Client: The site I am interested in features a tyrosine on one strand of a DUF6916 family protein from an uncultured Litoreibacter species. My binder is a nanobody.

The target sequence is: MFDFEPDHFEQIIGQQVLVSDGQNQLTLIVEDVKIRDKGPATSSLGAPATPSGFRQSFSVGLRGPVDPILPDRVCQMELPRFGVHELFISPYSADDAGTYYEIVFA

The starting nanobody is: QVQLVESGGGLVQAGGSLRLSCAASGIIVSDYIMAWYRQDPGKQRALVARIFKNGITMYDDSVKGRFTISRDNAKNTVHLQMNSLKPEDTAVYYCNARERGDIDNYWGQGTQVTVSS

Modelled complex:
């Protein structure tokens, strides 16, 4: 498995990511990378985090169109520079400008 | 310590209605992304409905038009109004709370909904 680090996504802020569920494609734009100050979060009964070799958990924010809203799921994601990976995405917010998604790495 | 307690489940005939409640303590529901999930035996939990911090909602396609998620900030509760129930809606329903970037989610213990034909 590719070991993602915050630097990988910081290199592609503002660039497009193609997201595929096998039947449909949606384009998201990488908006930000956030590193948690509190150390690794523990996974238990919630949404899955993507495993990472980085010493702290981090999340990647992505913006999509207002509609449709993608549900929580593992999607194929074509990343500029880094190829195709299966990553869990989840919407965390929405407004009149778009729907905002995150990938959480732990 | 965070606690989510679901109530309102039970047995109902197809076409009927139920209203689920999720009472929260240790968090303020308006500060969290709140959701209802359901789980059939042997399957993973599946999202049913979500309410974002700003009040915008989303629904799984199988429940759109029949289920409504809502939030009562004064009582610190989240509800799921379930109308036109079908046998396929039979599941354990779980309340969930999370923050952006947090891989820890808070879960209730679940409440059983059984829809008889």
């Amino acid at each position: 498995m590719f070991d993602f680090e915050p630097d990988h996504f910081e290199q592609i802020i503002g660039q497009q990511v193609l997201v595929s569920d096998g039947q449909n494609q949606l384009t998201l734009i990488v908006e930000d990378v956030k590193i948690r100050d509190k150390g690794p979060a523990t996974s238990s009964l919630g949404a899955p985090a993507t495993p990472s070799g980085f010493r702290q958990s981090f999340s990647v924010g992505l913006r999509g169109p207002v509609d449709p809203i993608l549900p929580d799921r593992v999607c194929q994601m074509e990343l500029p520079r880094f190829g195709v990976h299966e990553l869990f995405i989840s919407p965390y917010s929405a407004d009149d400008a778009g729907t905002y998604y995150e990938i959480v790495f732990a | 310590q965070v606690q989510l307690v679901e109530s309102g489940g039970g047995l109902v005939q197809a076409g009927g209605s139920l209203r689920l409640s999720c009472a929260a303590s240790g968090i303020i529901v308006s500060d969290y992304i709140m959701a209802w999930y359901r789980q059939d035996p042997g399957k993973q939990r599946a999202l049913v409905a979500r309410i974002f911090k700003n009040g915008i909602t989303m629904y799984d396609d199988s429940v759109k038009g029949r289920f409504t998620i809502s939030r009562d900030n004064a009582k610190n509760t989240v509800h799921l109004q379930m109308n036109s129930l079908k046998p396929e809606d039979t599941a354990v329903y779980y309340c969930n709370a999370r923050e952006r970037g947090d891989i820890d989610n808070y879960w209730g213990q679940g409440t059983q909904v059984t829809v008889s034909s």

Consultant: That is the target's Tyr92, numbering sequentially along each chain rather than by an antibody scheme. All structures and outcomes here are computed, not measured. Each design is compared with the template, the best binder so far.

Client: What would you expect with isoleucine in place of Arg100 and lysine in place of Gly101, in the binder's CDR3?

Consultant: Expect much weaker binding, likely. Arg100 forms a salt bridge with the target's Asp32, hydrogen-bonds to its Tyr92 and lies against Tyr92 and Lys34. Gly101's backbone bonds to the target's Glu102. The variant has no reliable placement, and either substitution could be responsible.

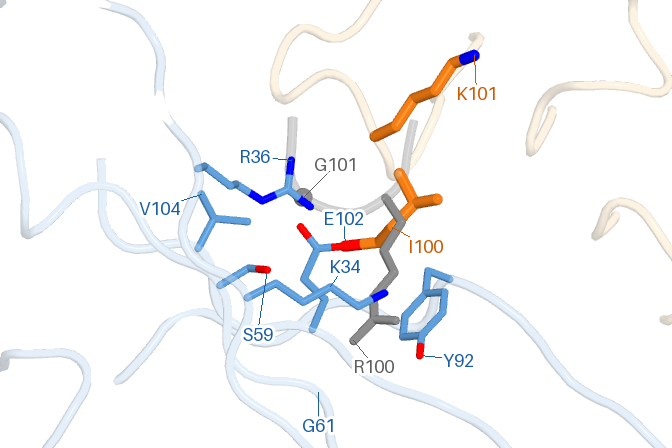
Isoleucine 100 and lysine 101 near the target's Lys34, Tyr92 and Glu102, with old side chains gray, new ones orange and target residues blue. These views use one predicted model apiece and draw its polar contacts as dashes; some don't hold up in repeat predictions, and the text doesn't count them.

Client: Is the interaction likely to be reinforced by glycine in place of Arg100 and tyrosine in place of Ile103?

Consultant: No, likely badly undermined, again without a dependable docking. Ile103 only grazes the target, so I suspect the missing arginine, though the substitutions are not separated.

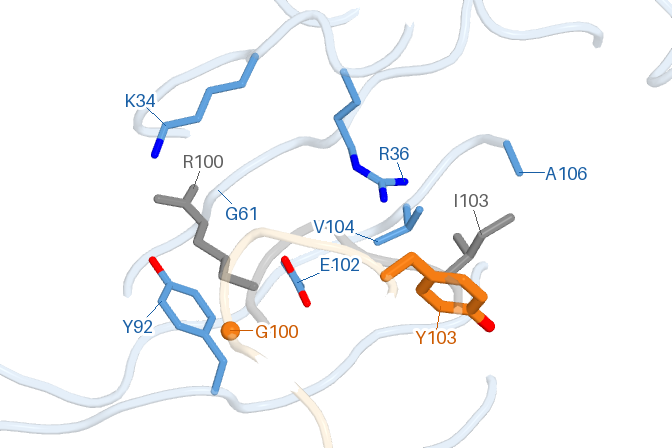
Glycine 100 and tyrosine 103 near the target's Arg36, Tyr92 and Val104.

Client: Does tryptophan in place of Asp102 make a weaker or stronger partner?

Consultant: Neither, by prediction. The salt bridge to the target's Arg36 goes, and the ring merely brushes its Val104. The binder's Met58 also leaves the target's Pro91. That bridge seems dispensable.

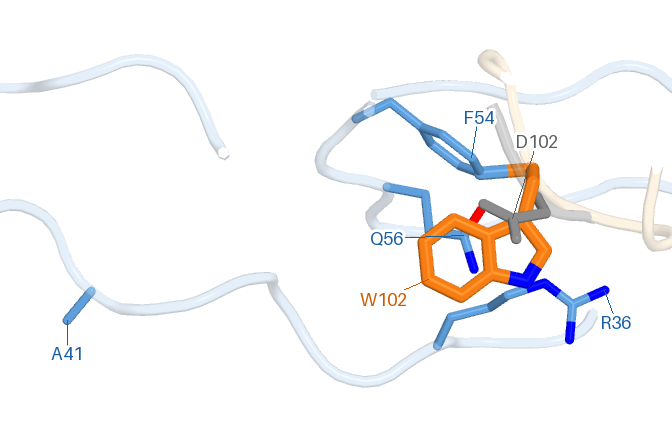
Tryptophan 102 with the target's Arg36, Phe54 and Gln56.

Client: What is the expected outcome of tyrosine in place of Arg98, also in CDR3?

Consultant: Probably unchanged binding. Arginine pairs with the target's Glu102 and hydrogen-bonds to its Ser90 and Pro91 backbone. Tyrosine hydrogen-bonds to Glu102, while the binder's Arg50 picks up Pro91, which may compensate.

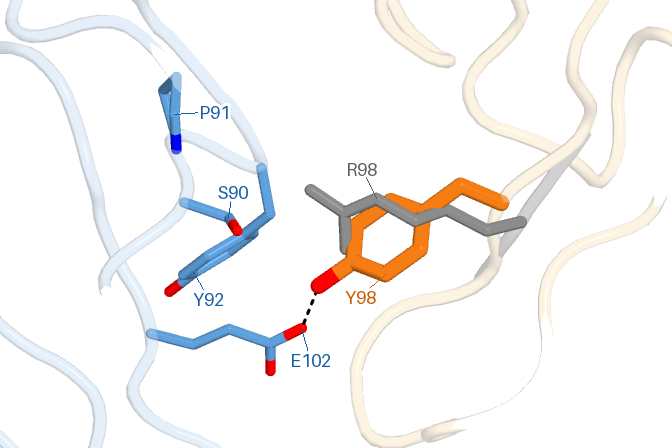
Tyrosine 98 with the target's Ser90, Pro91 and Glu102.

Client: Would lysine in place of Arg50, in CDR2, tighten or loosen the grip?

Consultant: Tighten it, the predictions say. Lysine keeps the salt bridge to the target's Asp72 and adds hydrogen bonds to its Ser90 and Pro91 backbone. The binder's Met58 also reaches the target's Pro71. The compact ammonium group presumably fits among these oxygens better than arginine's broad tip. This becomes the template.

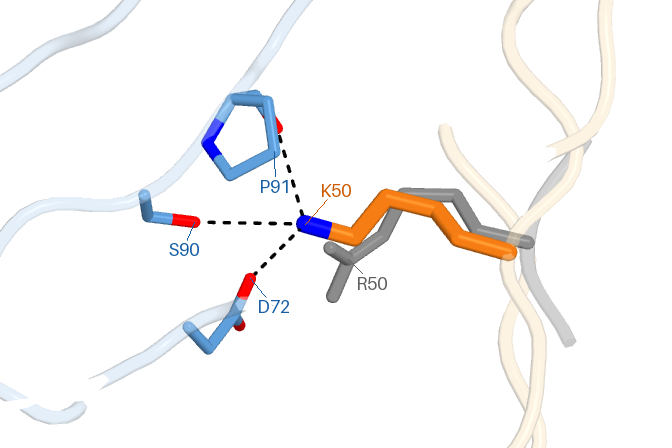
Lysine 50 with the target's Asp72, Ser90 and Pro91.

Client: Pick the word for binding with arginine in place of Ile56, also in CDR2: stronger or weaker?

Consultant: Stronger, as modelled. Isoleucine rests on the target's Ala94, whereas arginine lies along its Asp95 and forms a salt bridge with Asp96. A long, positive side chain seems to suit this acidic stretch. The binder's Asp104 loses touch with the target's Thr42, but Arg56 joins Lys50 in the template.

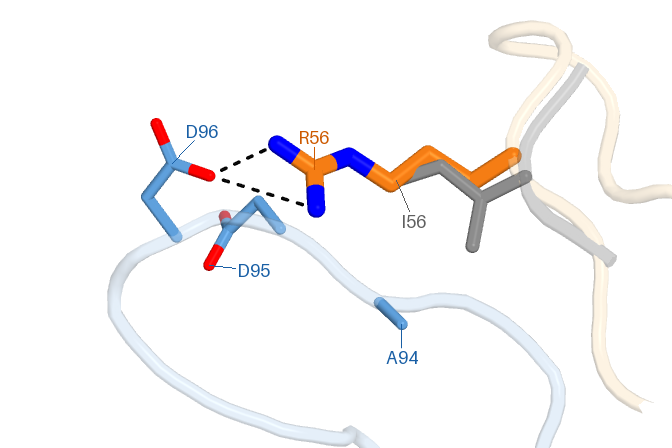
Arginine 56 with the target's Ala94, Asp95 and Asp96.

Client: What would you expect from phenylalanine in place of Arg56 and leucine in place of Arg100?

Consultant: Expect weaker binding, likely. Phenylalanine covers the target's Ala94 and Asp95, and leucine meets its Tyr92 and Glu102. However, the salt bridges to Asp96 and Asp32 disappear, as does the hydrogen bond to Tyr92. Nonpolar contact apparently cannot replace them, though each substitution's share is unknown.

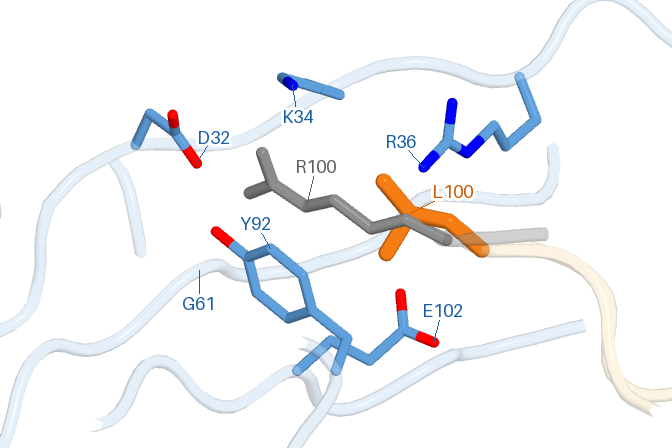
Leucine 100 with the target's Asp32, Tyr92 and Glu102.

Client: Is the interaction likely to be reinforced by lysine in place of Arg98?

Consultant: No, likely left as is. In this template arginine pairs with the target's Glu102, and lysine does the same.

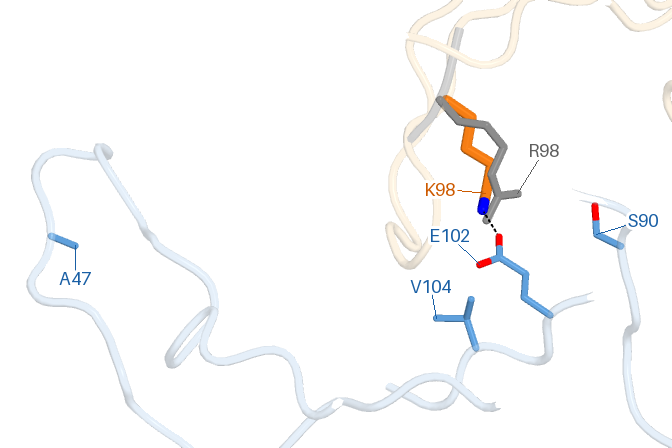
Lysine 98 with the target's Ser90 and Glu102.

Client: With glutamate in place of Arg98 and tyrosine in place of Asp104, is the binder a weaker or stronger partner?

Consultant: Far weaker, it appears in the model. Glutamate gives up the salt bridge and puts negative charge beside the target's Asp72 and Glu102. Tyrosine settles on the target's Ala49, where aspartate made only glancing contacts, and the binder's Arg100 takes up Glu102. Repulsion is the plausible cause, although it is not isolated.

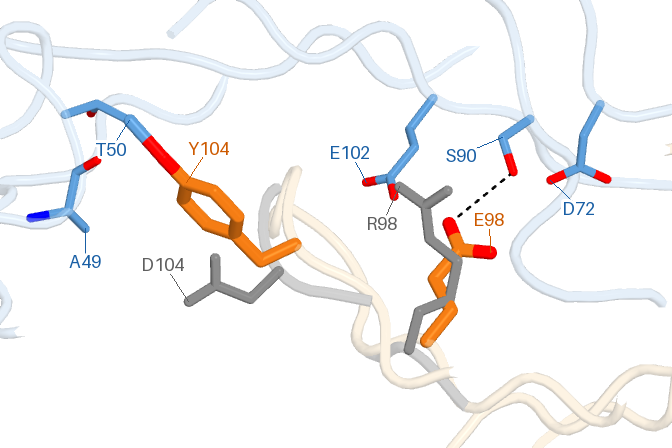
Glutamate 98 and tyrosine 104 near the target's Ala49, Asp72 and Glu102, with the old binder laid onto the new pose.

Client: What is the expected outcome of valine in place of Phe52, in CDR2?

Consultant: Probably diminished binding. The ring spans the target's Pro91, Tyr92, Ser93 and Ala94, while valine reaches only Tyr92 and Ser93. The binder's Arg56 moves onto Ala94, but this strand seems to need a broad side chain at 52.

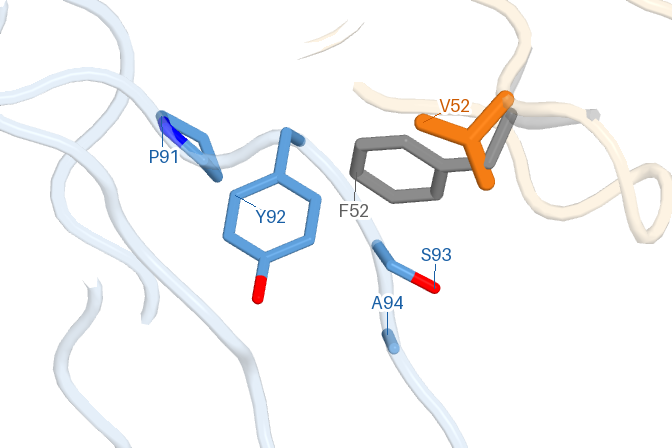
Valine 52 with the target's strand from Pro91 to Ala94.

Client: Would valine in place of Phe52, together with glycine in place of Arg100, tighten or loosen the grip?

Consultant: Loosen it greatly, by prediction, leaving no trustworthy bound arrangement. Both original residues hold the target's Tyr92. Valine alone costs less, which suggests that Arg100 matters in its own right.

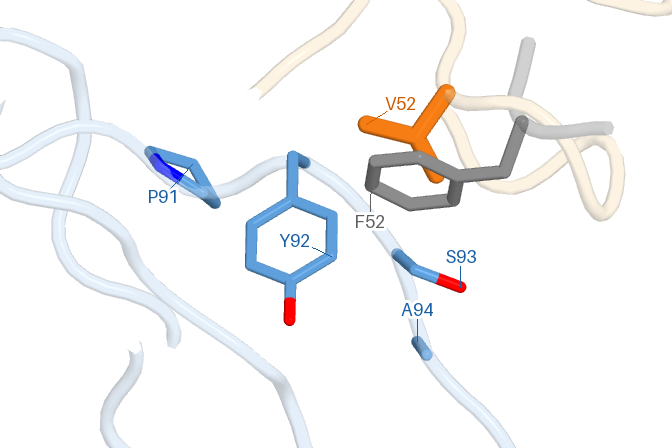
Valine 52 of the double variant with the target's Pro91, Tyr92, Ser93 and Ala94.

Client: Pick the word for alanine in place of Ile103: stronger or weaker?

Consultant: Neither; predicted binding is about equal. Isoleucine leans on the target's Ala106, which alanine hardly reaches, and the binder's Arg100 gains a bridge to the target's Glu102. Bulk at 103 looks optional.

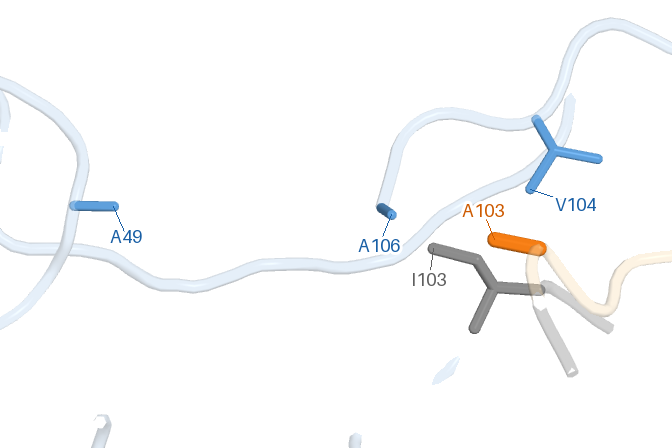
Alanine 103 with the target's Val104 and Ala106.

Client: What would you expect from arginine in place of Lys50 and leucine in place of Met58, both in CDR2?

Consultant: Expect weaker binding, likely. Arginine keeps the target's Asp72 and Pro91 but loses Ser90. Leucine retains only the target's Ile69, where methionine also reaches Pro71 and Pro91. This fits the earlier preference for lysine, and leucine may add to the loss.

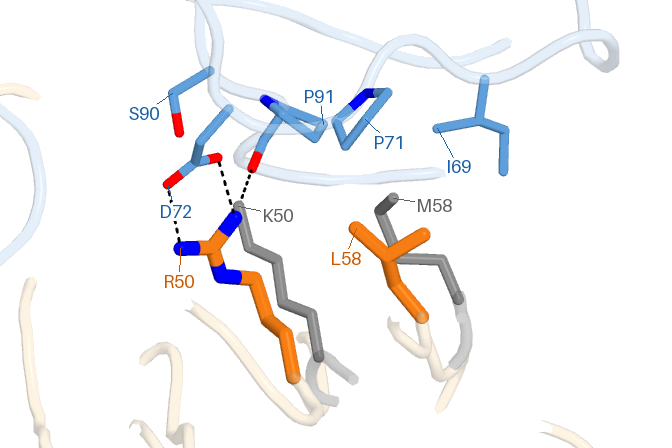
Arginine 50 and leucine 58 with the target's Ile69, Pro71, Asp72, Ser90 and Pro91.

Client: Is the interaction likely to be reinforced by glutamine in place of Glu99 and tryptophan in place of Asp102, both in CDR3?

Consultant: Yes, likely reinforced. The binder shifts, and tryptophan trades the bridge to the target's Arg36 for a largely nonpolar seat on its Phe88, Ser90 and Val104. The binder's Arg98 regains the target's Pro91 backbone. Residue 99 only skims the target's Glu102 either way, though removing its charge may ease repulsion. Tryptophan alone is neutral on the starting binder, so neither substitution gets sole credit. Both enter the template.

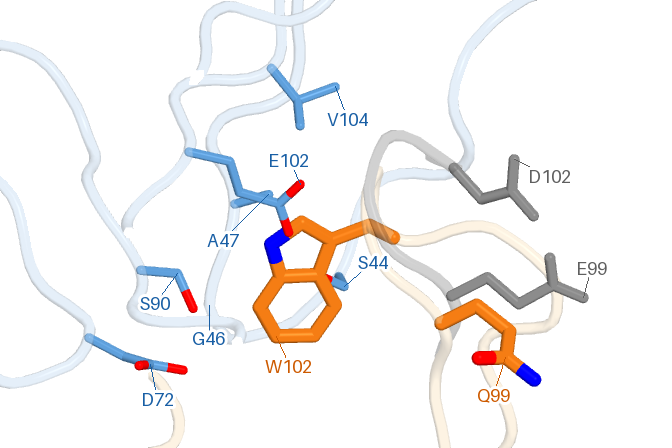
Glutamine 99 and tryptophan 102 near the target's Ser90, Glu102 and Val104.

Client: Do tyrosine in place of Phe52 and valine in place of Asn105 make a weaker or stronger partner?

Consultant: Apparently neither, as computed. Tyrosine covers the same target stretch, Pro91 to Ala94, and CDR3 position 105 makes no lasting contact before or after.

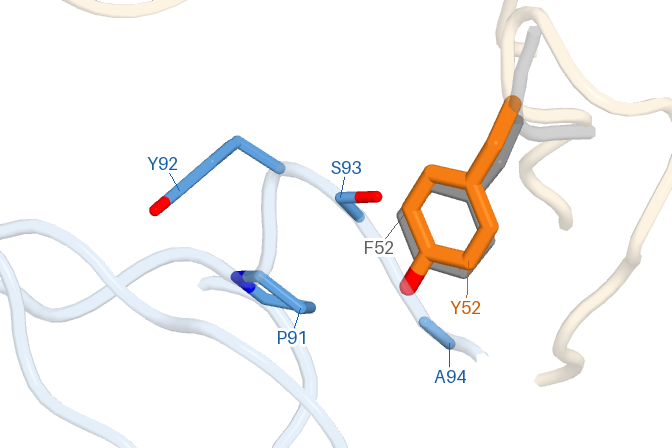
Tyrosine 52 with the target's strand from Pro91 to Ala94.

Client: What is the expected outcome of arginine in place of Lys50 and glutamine in place of Gly101?

Consultant: Probably greatly diminished binding. Arginine keeps the target's Asp72 but loses its Ser90 and Pro91. Glutamine preserves the backbone bond to the target's Glu102 and adds a hydrogen bond to its Ser59. Meanwhile the binder's Leu47 and Trp102 leave the target's Asp72 and Ser90, respectively. A side chain at 101 may unsettle the fit, but the contacts cannot apportion the loss.

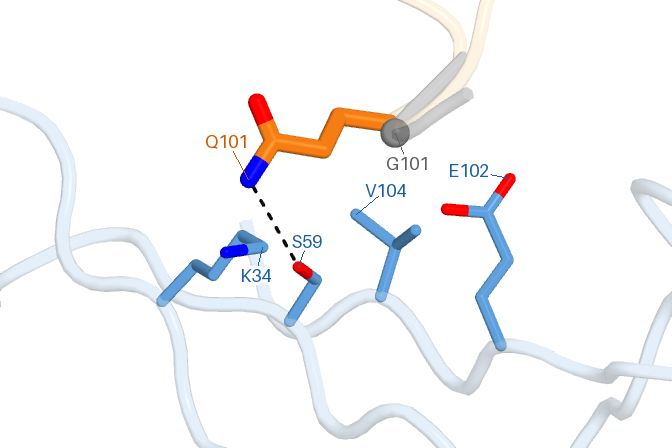
Glutamine 101 with the target's Lys34, Ser59 and Glu102.

Client: Which design is best overall?

Consultant: The template carrying Lys50, Arg56, Gln99 and Trp102. It is predicted to bind far better than the start, with a confidently modelled interface.

Its sequence is: QVQLVESGGGLVQAGGSLRLSCAASGIIVSDYIMAWYRQDPGKQRALVAKIFKNGRTMYDDSVKGRFTISRDNAKNTVHLQMNSLKPEDTAVYYCNARQRGWIDNYWGQGTQVTVSS

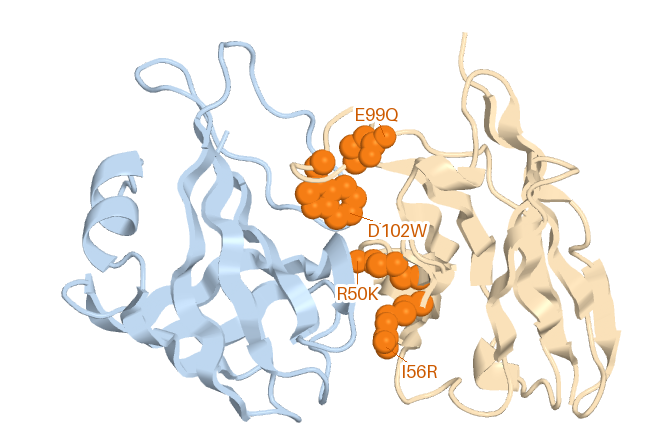
The final complex, with the target pale blue, the binder pale orange and side chains that differ from the start as orange spheres.

Client: What does this target want from a binder?

Consultant: The predictions favor an aromatic ring at 52 and arginine at 100, both against the target's Tyr92. They favor lysine at 50 for the target's Asp72, Ser90 and Pro91, and arginine at 56 for its Asp96. Position 98 accepts arginine, lysine or tyrosine, all able to donate a hydrogen bond to the target's Glu102. Tryptophan at 102, accompanied by glutamine at 99, suits the target's Phe88 and Val104, while 103 and 105 look tolerant.

Avoid shrinking residue 52 or returning to arginine at 50. On the evidence of paired substitutions, also avoid replacing Arg100 or putting an acid at 98, and keep Met58 and Gly101 as the cautious choices.